The target is a bacterial histidine phosphatase family protein.

Target sequence: MTGPFIYMETTRIILVRHGETDWNASGRIQGHSDTPLNAKGRIQAQRVAQRLAGEPIRALYSSDLARAFETATIIGHTLGIPVTISPQLRERQYGVWEGLTPAEIEARYPKQYAAWRNRSPDFAPPQGETRLQLLSRALTELQTIAHRHVGERVVVVTHGGLCYVLINHLLGEVDGDRREFTFGNASLHTLEMTGHRWSVLAINETAHLQVAES

Starting minibinder sequence: MIRERAEEFFRLRAEGVSRISALLKVARALEREYGADAANAIVFVLEWPDTKGPEEQLERGLRYYSPKARRAVEEALGDDEVVREVLERVR

Nothing here was measured: all structures and binding outcomes are computational predictions.

Would the binder bind better or worse after L24F and E47M together?

Result: Much worse, the prediction says. Binder L24 rests against target D64, A66 and F69, while binder E47 grazes target T73 and H77. The mutant has no reliable bound arrangement. Phenylalanine may crowd the site, but neither substitution is tested alone. The starting design remains the current lead.

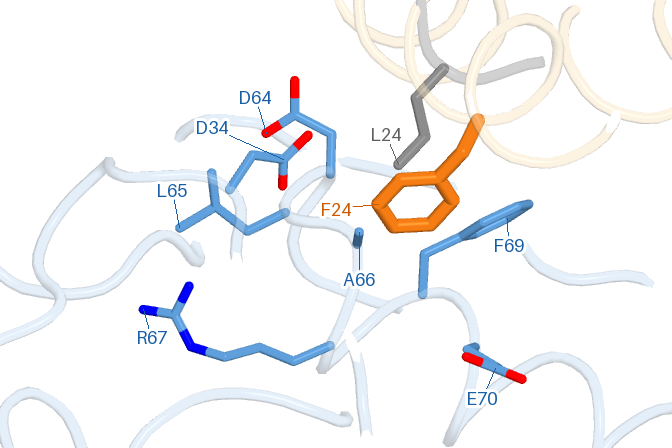
L24F near target D64, A66 and F69, overlaid on the earlier pose, with the old side chain gray, the new one orange and target residues blue. Throughout, dashed lines are the polar contacts of just the one model drawn; the discussion ignores those that don't recur across predictions.

What would V43W mean for target engagement?

Result: Far weaker engagement is predicted. V43, in binder helix 3, sits against target F69 and I85. Tryptophan is also hydrophobic but probably too bulky here, and no convincing complex emerges.

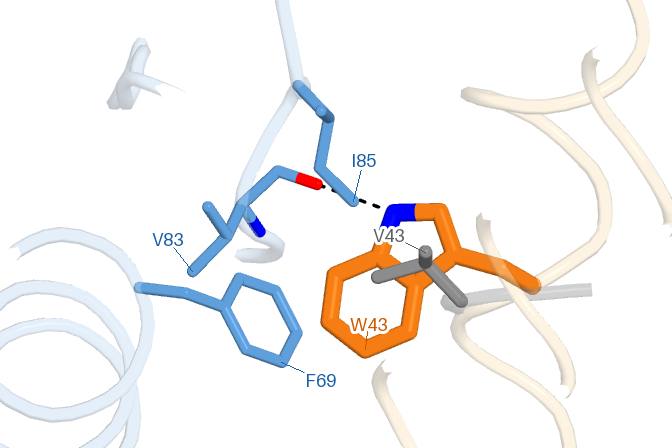
V43W beside target F69, V83 and I85.

Does E55R strengthen how the binder holds onto the target?

Result: No, predicted binding stays roughly where it was. Neither side chain at this helix 4 position makes lasting target contact, which may explain why reversing the charge matters little. Binder V43 loses its contact with target F69, and the substitution is not kept.

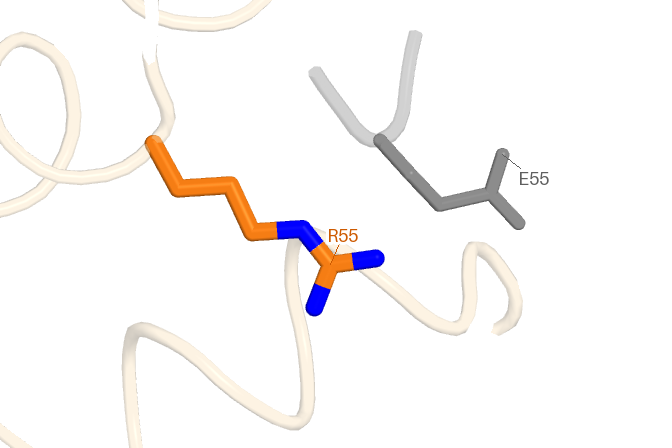
E55R, with the old binder overlaid on the new pose and no target residue close enough to draw.

Is the R28D mutant a gain, a loss or neutral for binding?

Result: A large predicted loss. R28, in binder helix 2, forms salt bridges with target D34 and D64 and hydrogen bonds to the D64 backbone, despite the nearby positive charge of target R90. Aspartate would likely repel those acidic residues, and the mutant cannot be placed with confidence.

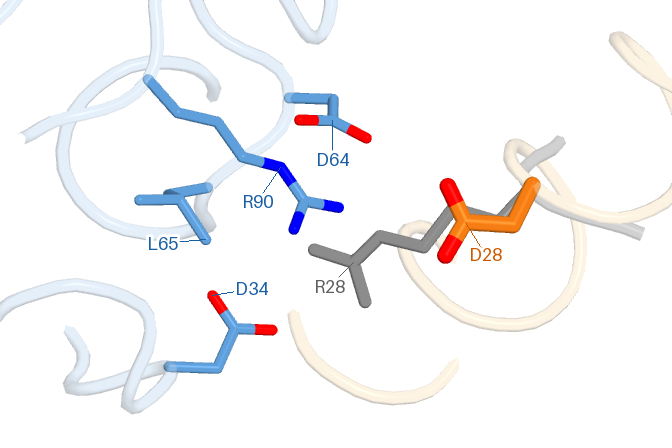
R28D overlaid on the earlier pose, near target D34, D64 and R90.

After I20Y and R28D, how well does this binder bind?

Result: Far less well than before, as modelled. Binder I20 lies against target A66, F69 and E70 in the current lead, while the mutant's placement is uncertain. R28D alone already gives a large loss, so the effect of the tyrosine cannot be judged.

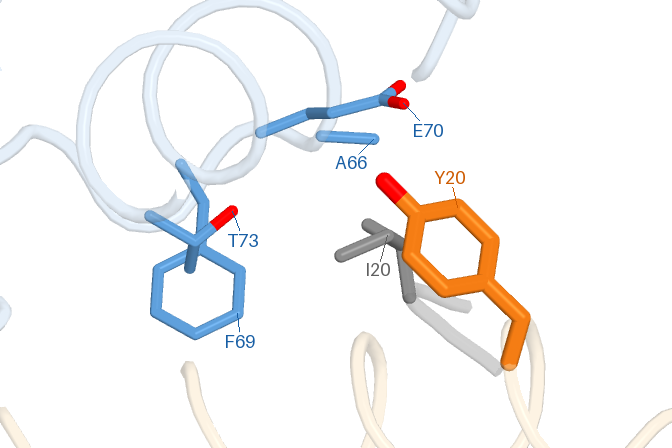
I20Y overlaid on the earlier pose, near target A66, F69 and E70.

What do R19P and R70L together do to affinity for the target?

Result: They raise predicted affinity, and this mutant becomes the current lead. Binder positions 19, in helix 2, and 70, in helix 5, make no consistent target contact before or after. The contacts do not explain the gain, and neither substitution can be credited alone.

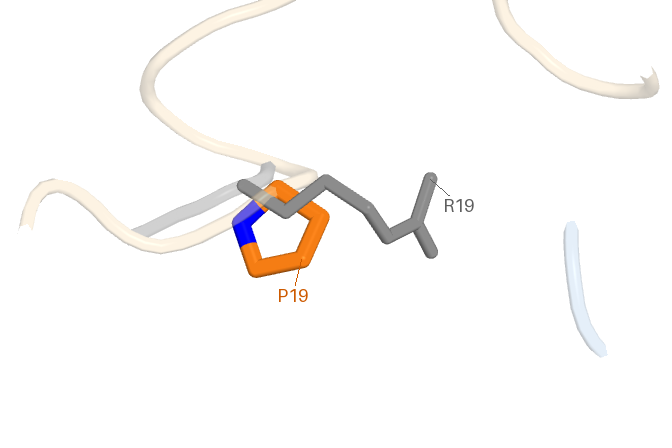
R19P, with no target residue close enough to draw.

Would the binder bind better or worse after R28E?

Result: Much worse, by prediction, with no dependable bound arrangement. Glutamate reaches farther than aspartate but still brings negative charge to where arginine pairs with target D34 and D64. Extra length apparently does not help.

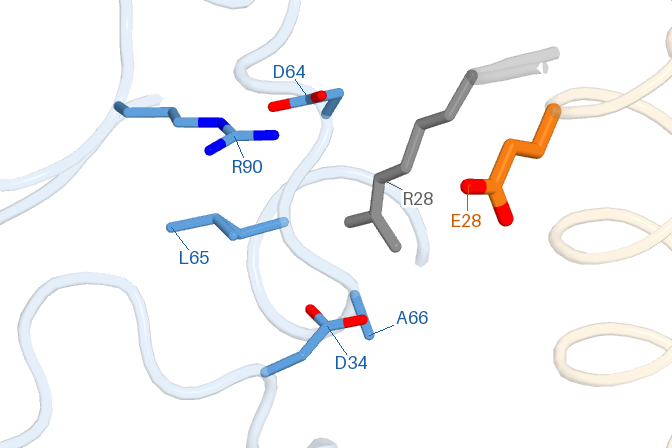
R28E near target D34, D64 and R90.

What consequence would R60Y have for target engagement?

Result: Weaker engagement is expected. R60, in binder helix 4, hydrogen bonds to the backbone of target G80 and leans on target P82. Tyrosine keeps neither contact, suggesting that arginine's flexible reach suits this loop.

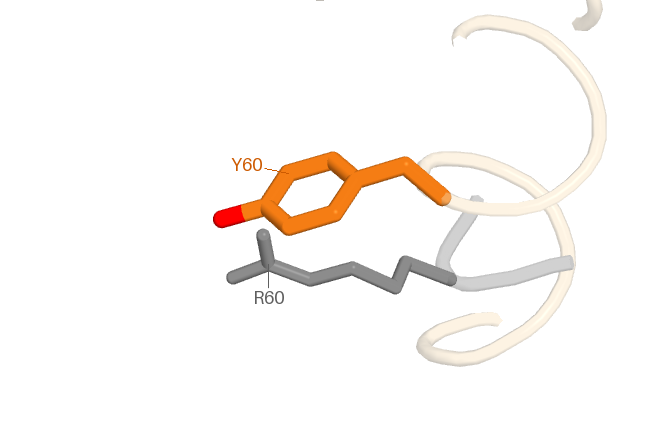
R60Y, with the old binder overlaid on the new pose and no target residue within drawing range.

Do I20V and W48H together strengthen the binder's hold?

Result: No, computed binding gets much weaker, and the complex becomes uncertain. Binder I20 covers target A66, F69 and E70, whereas binder W48 only brushes target H77. Both replacements are smaller and may offer too little nonpolar surface, though their effects cannot be separated.

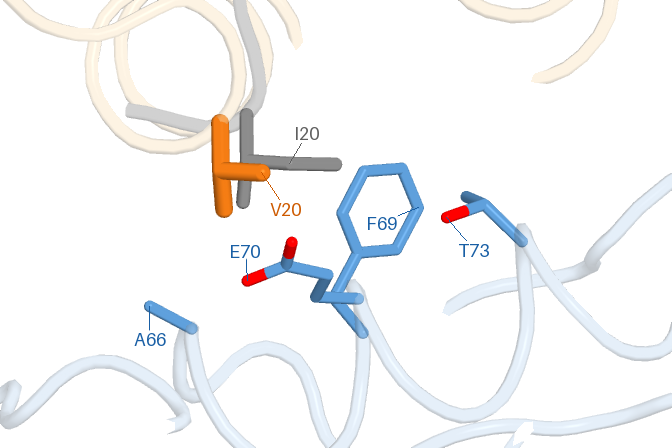
I20V beside target A66, F69, E70 and T73.

Does R28F count as a gain, a loss or neutral?

Result: A large loss in predicted binding, with no trustworthy placement. Phenylalanine cannot reproduce arginine's salt bridges to target D34 and D64 or its hydrogen bond. Merely avoiding negative charge here seems insufficient.

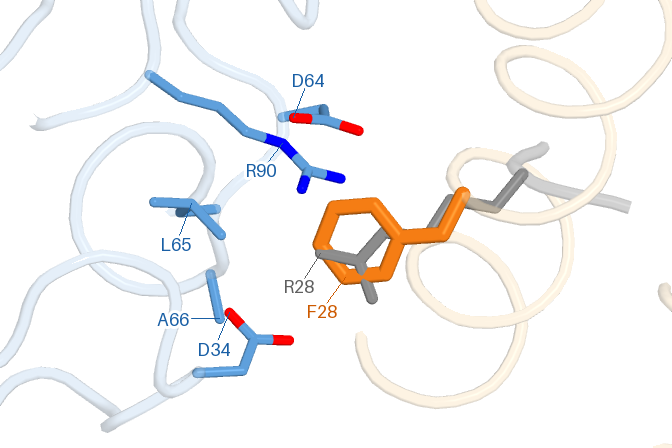
R28F overlaid on the earlier pose, near target D34, D64 and R90.

After R63Q, how well does the binder bind?

Result: Less well than before, the prediction suggests. R63, in binder helix 4, has no persistent target contact, and glutamine just grazes target R58. Binder Y64 gains a hydrogen bond to the backbone of target R58, but binder E31 loses its packing against target P87. That trade may be unfavorable.

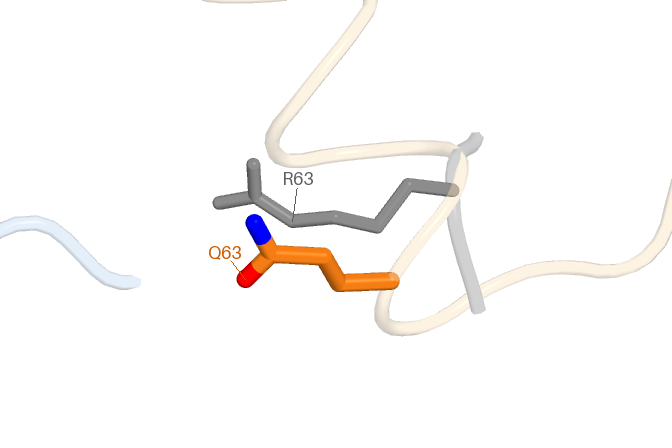
R63Q, with the old binder overlaid on the new pose and no target residue near enough to show.

What do R60K and Y64D together do to affinity?

Result: They sharply reduce predicted affinity. Lysine loses binder R60's contacts with target G80 and P82. Binder Y64 hydrogen bonds to target R58 and E152 and lies against target R148, H149 and E152; aspartate exchanges all this for a salt bridge to R58. Binder E47 also loses its packing against target T73. The new charge pair seems unable to offset these combined losses.

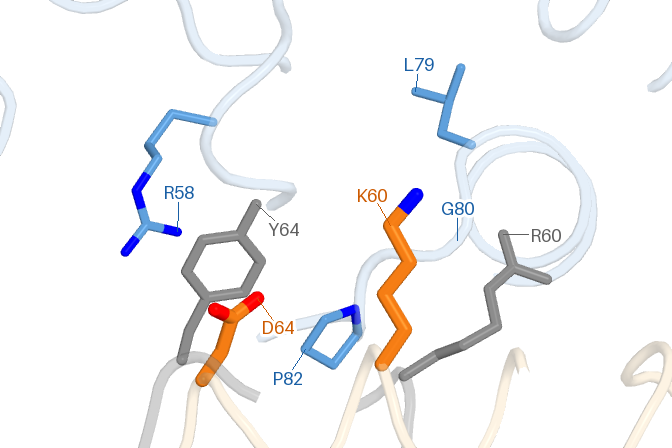
Y64D and R60K near target R58, G80 and P82, with the old binder overlaid on the new pose.

Would the binder bind better or worse after A27F?

Result: Better, as predicted by the calculation. A27, in binder helix 2, scarcely reaches target I85. Phenylalanine settles against target I85 and P87, plausibly covering nonpolar surface that alanine leaves open. This mutant becomes the current lead.

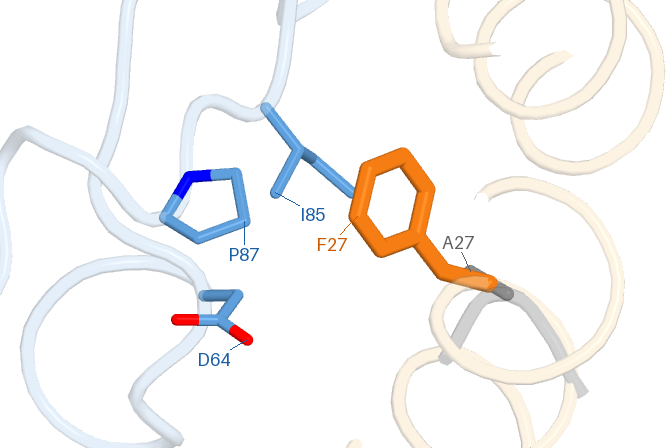
A27F beside target D64, I85 and P87.

How would F27L affect target engagement?

Result: Much weaker engagement is predicted, and no reliable complex emerges. Leucine is hydrophobic too, but may lack the reach and flat face with which phenylalanine meets target I85 and P87. The contacts do not explain why the earlier alanine supports a defined complex when leucine does not.

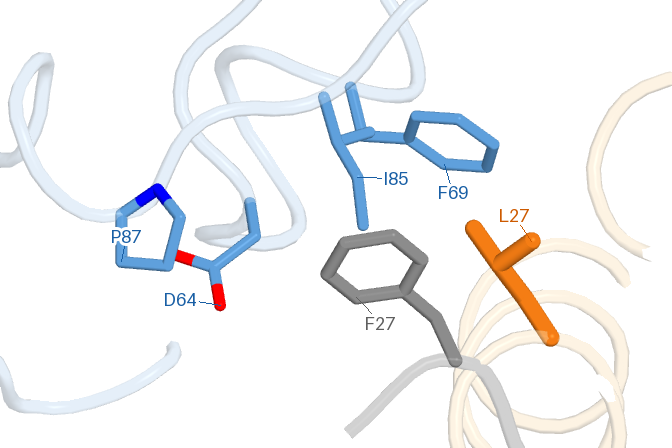
F27L near target D64, F69, I85 and P87.

Do L24A and R28N together strengthen the binder's grip?

Result: No, modelled binding gets far weaker. Binder L24's packing against target D64, A66 and F69 shrinks to a light touch on D64 and F69. Binder N28 only skims target D64 and R90, without arginine's salt bridges or backbone hydrogen bond. Either loss could contribute.

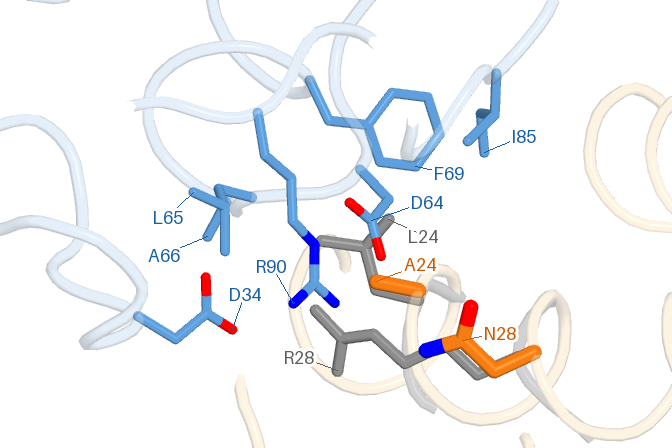
L24A and R28N near target D34, D64, A66, F69 and R90.

Is the mutant with A36E and P49S a gain, a loss or neutral?

Result: A predicted gain, making it the current lead. Both positions lie in binder helix 3 and begin without stable target contact. Glutamate now lightly touches target I85, S86 and P87, while serine adds no lasting contact. Such faint touches do not clearly explain the gain, which belongs to the pair.

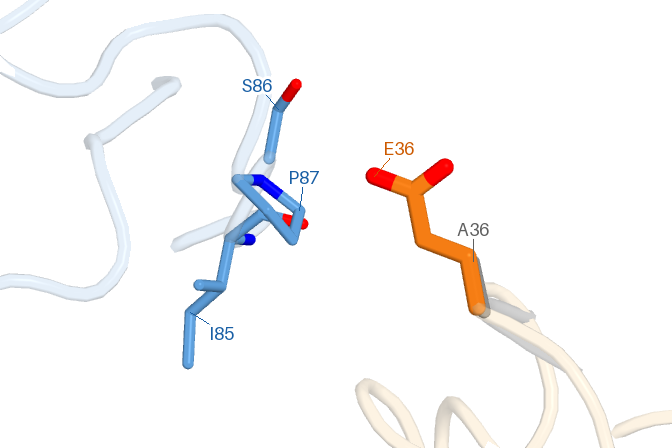
A36E beside target I85, S86 and P87.

After E47L, how well does this binder bind?

Result: It is expected to bind about as well as before. E47, in binder helix 3, hydrogen bonds to target H77, whereas leucine rests against target T73. The polar and nonpolar contacts may be of similar value, and the current lead keeps E47.

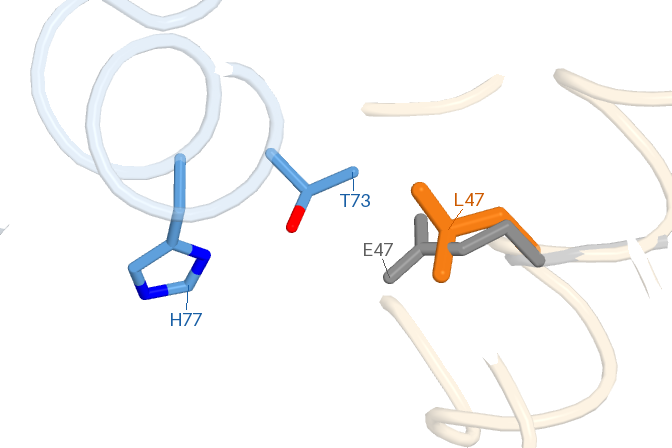
E47L beside target T73 and H77.

The best design overall carries R19P, A27F, A36E, P49S and R70L. It is predicted to bind far better than the starting design, with a confidently modelled interface.

Final sequence: MIRERAEEFFRLRAEGVSPISALLKVFRALEREYGEDAANAIVFVLEWSDTKGPEEQLERGLRYYSPKALRAVEEALGDDEVVREVLERVR

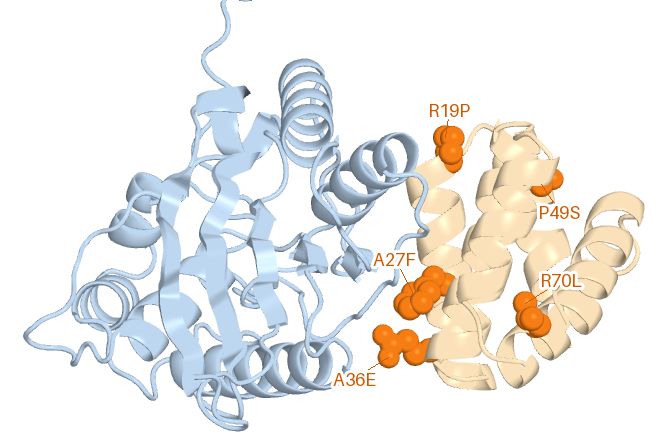
The final complex, with the target pale blue, the binder pale orange and side chains that differ from the start as orange spheres.

The predictions favor a hydrophobic face on binder helix 2, with I20, L23 and L24 gathered around target F69 and an aromatic F27 against target I85 and P87. Beside this face they favor arginine at binder position 28, paired with target D34 and D64. Every mutant replacing it fares far worse.

In binder helix 3, N40 hydrogen bonds to the backbone of target I85, and position 47 accepts glutamate or leucine. Binder F44, Y64 and Y65 supply aromatic packing around target P82, while binder R60 reaches the backbone of target G80. The paired substitutions R19P with R70L and A36E with P49S are also favored, for unclear reasons.

The predictions argue against acidic residues or phenylalanine at binder position 28, tryptophan at 43, leucine at 27, tyrosine at 60 and glutamine at 63. They also suggest caution in replacing binder I20, L24, W48 or Y64, although that evidence comes only from combined substitutions.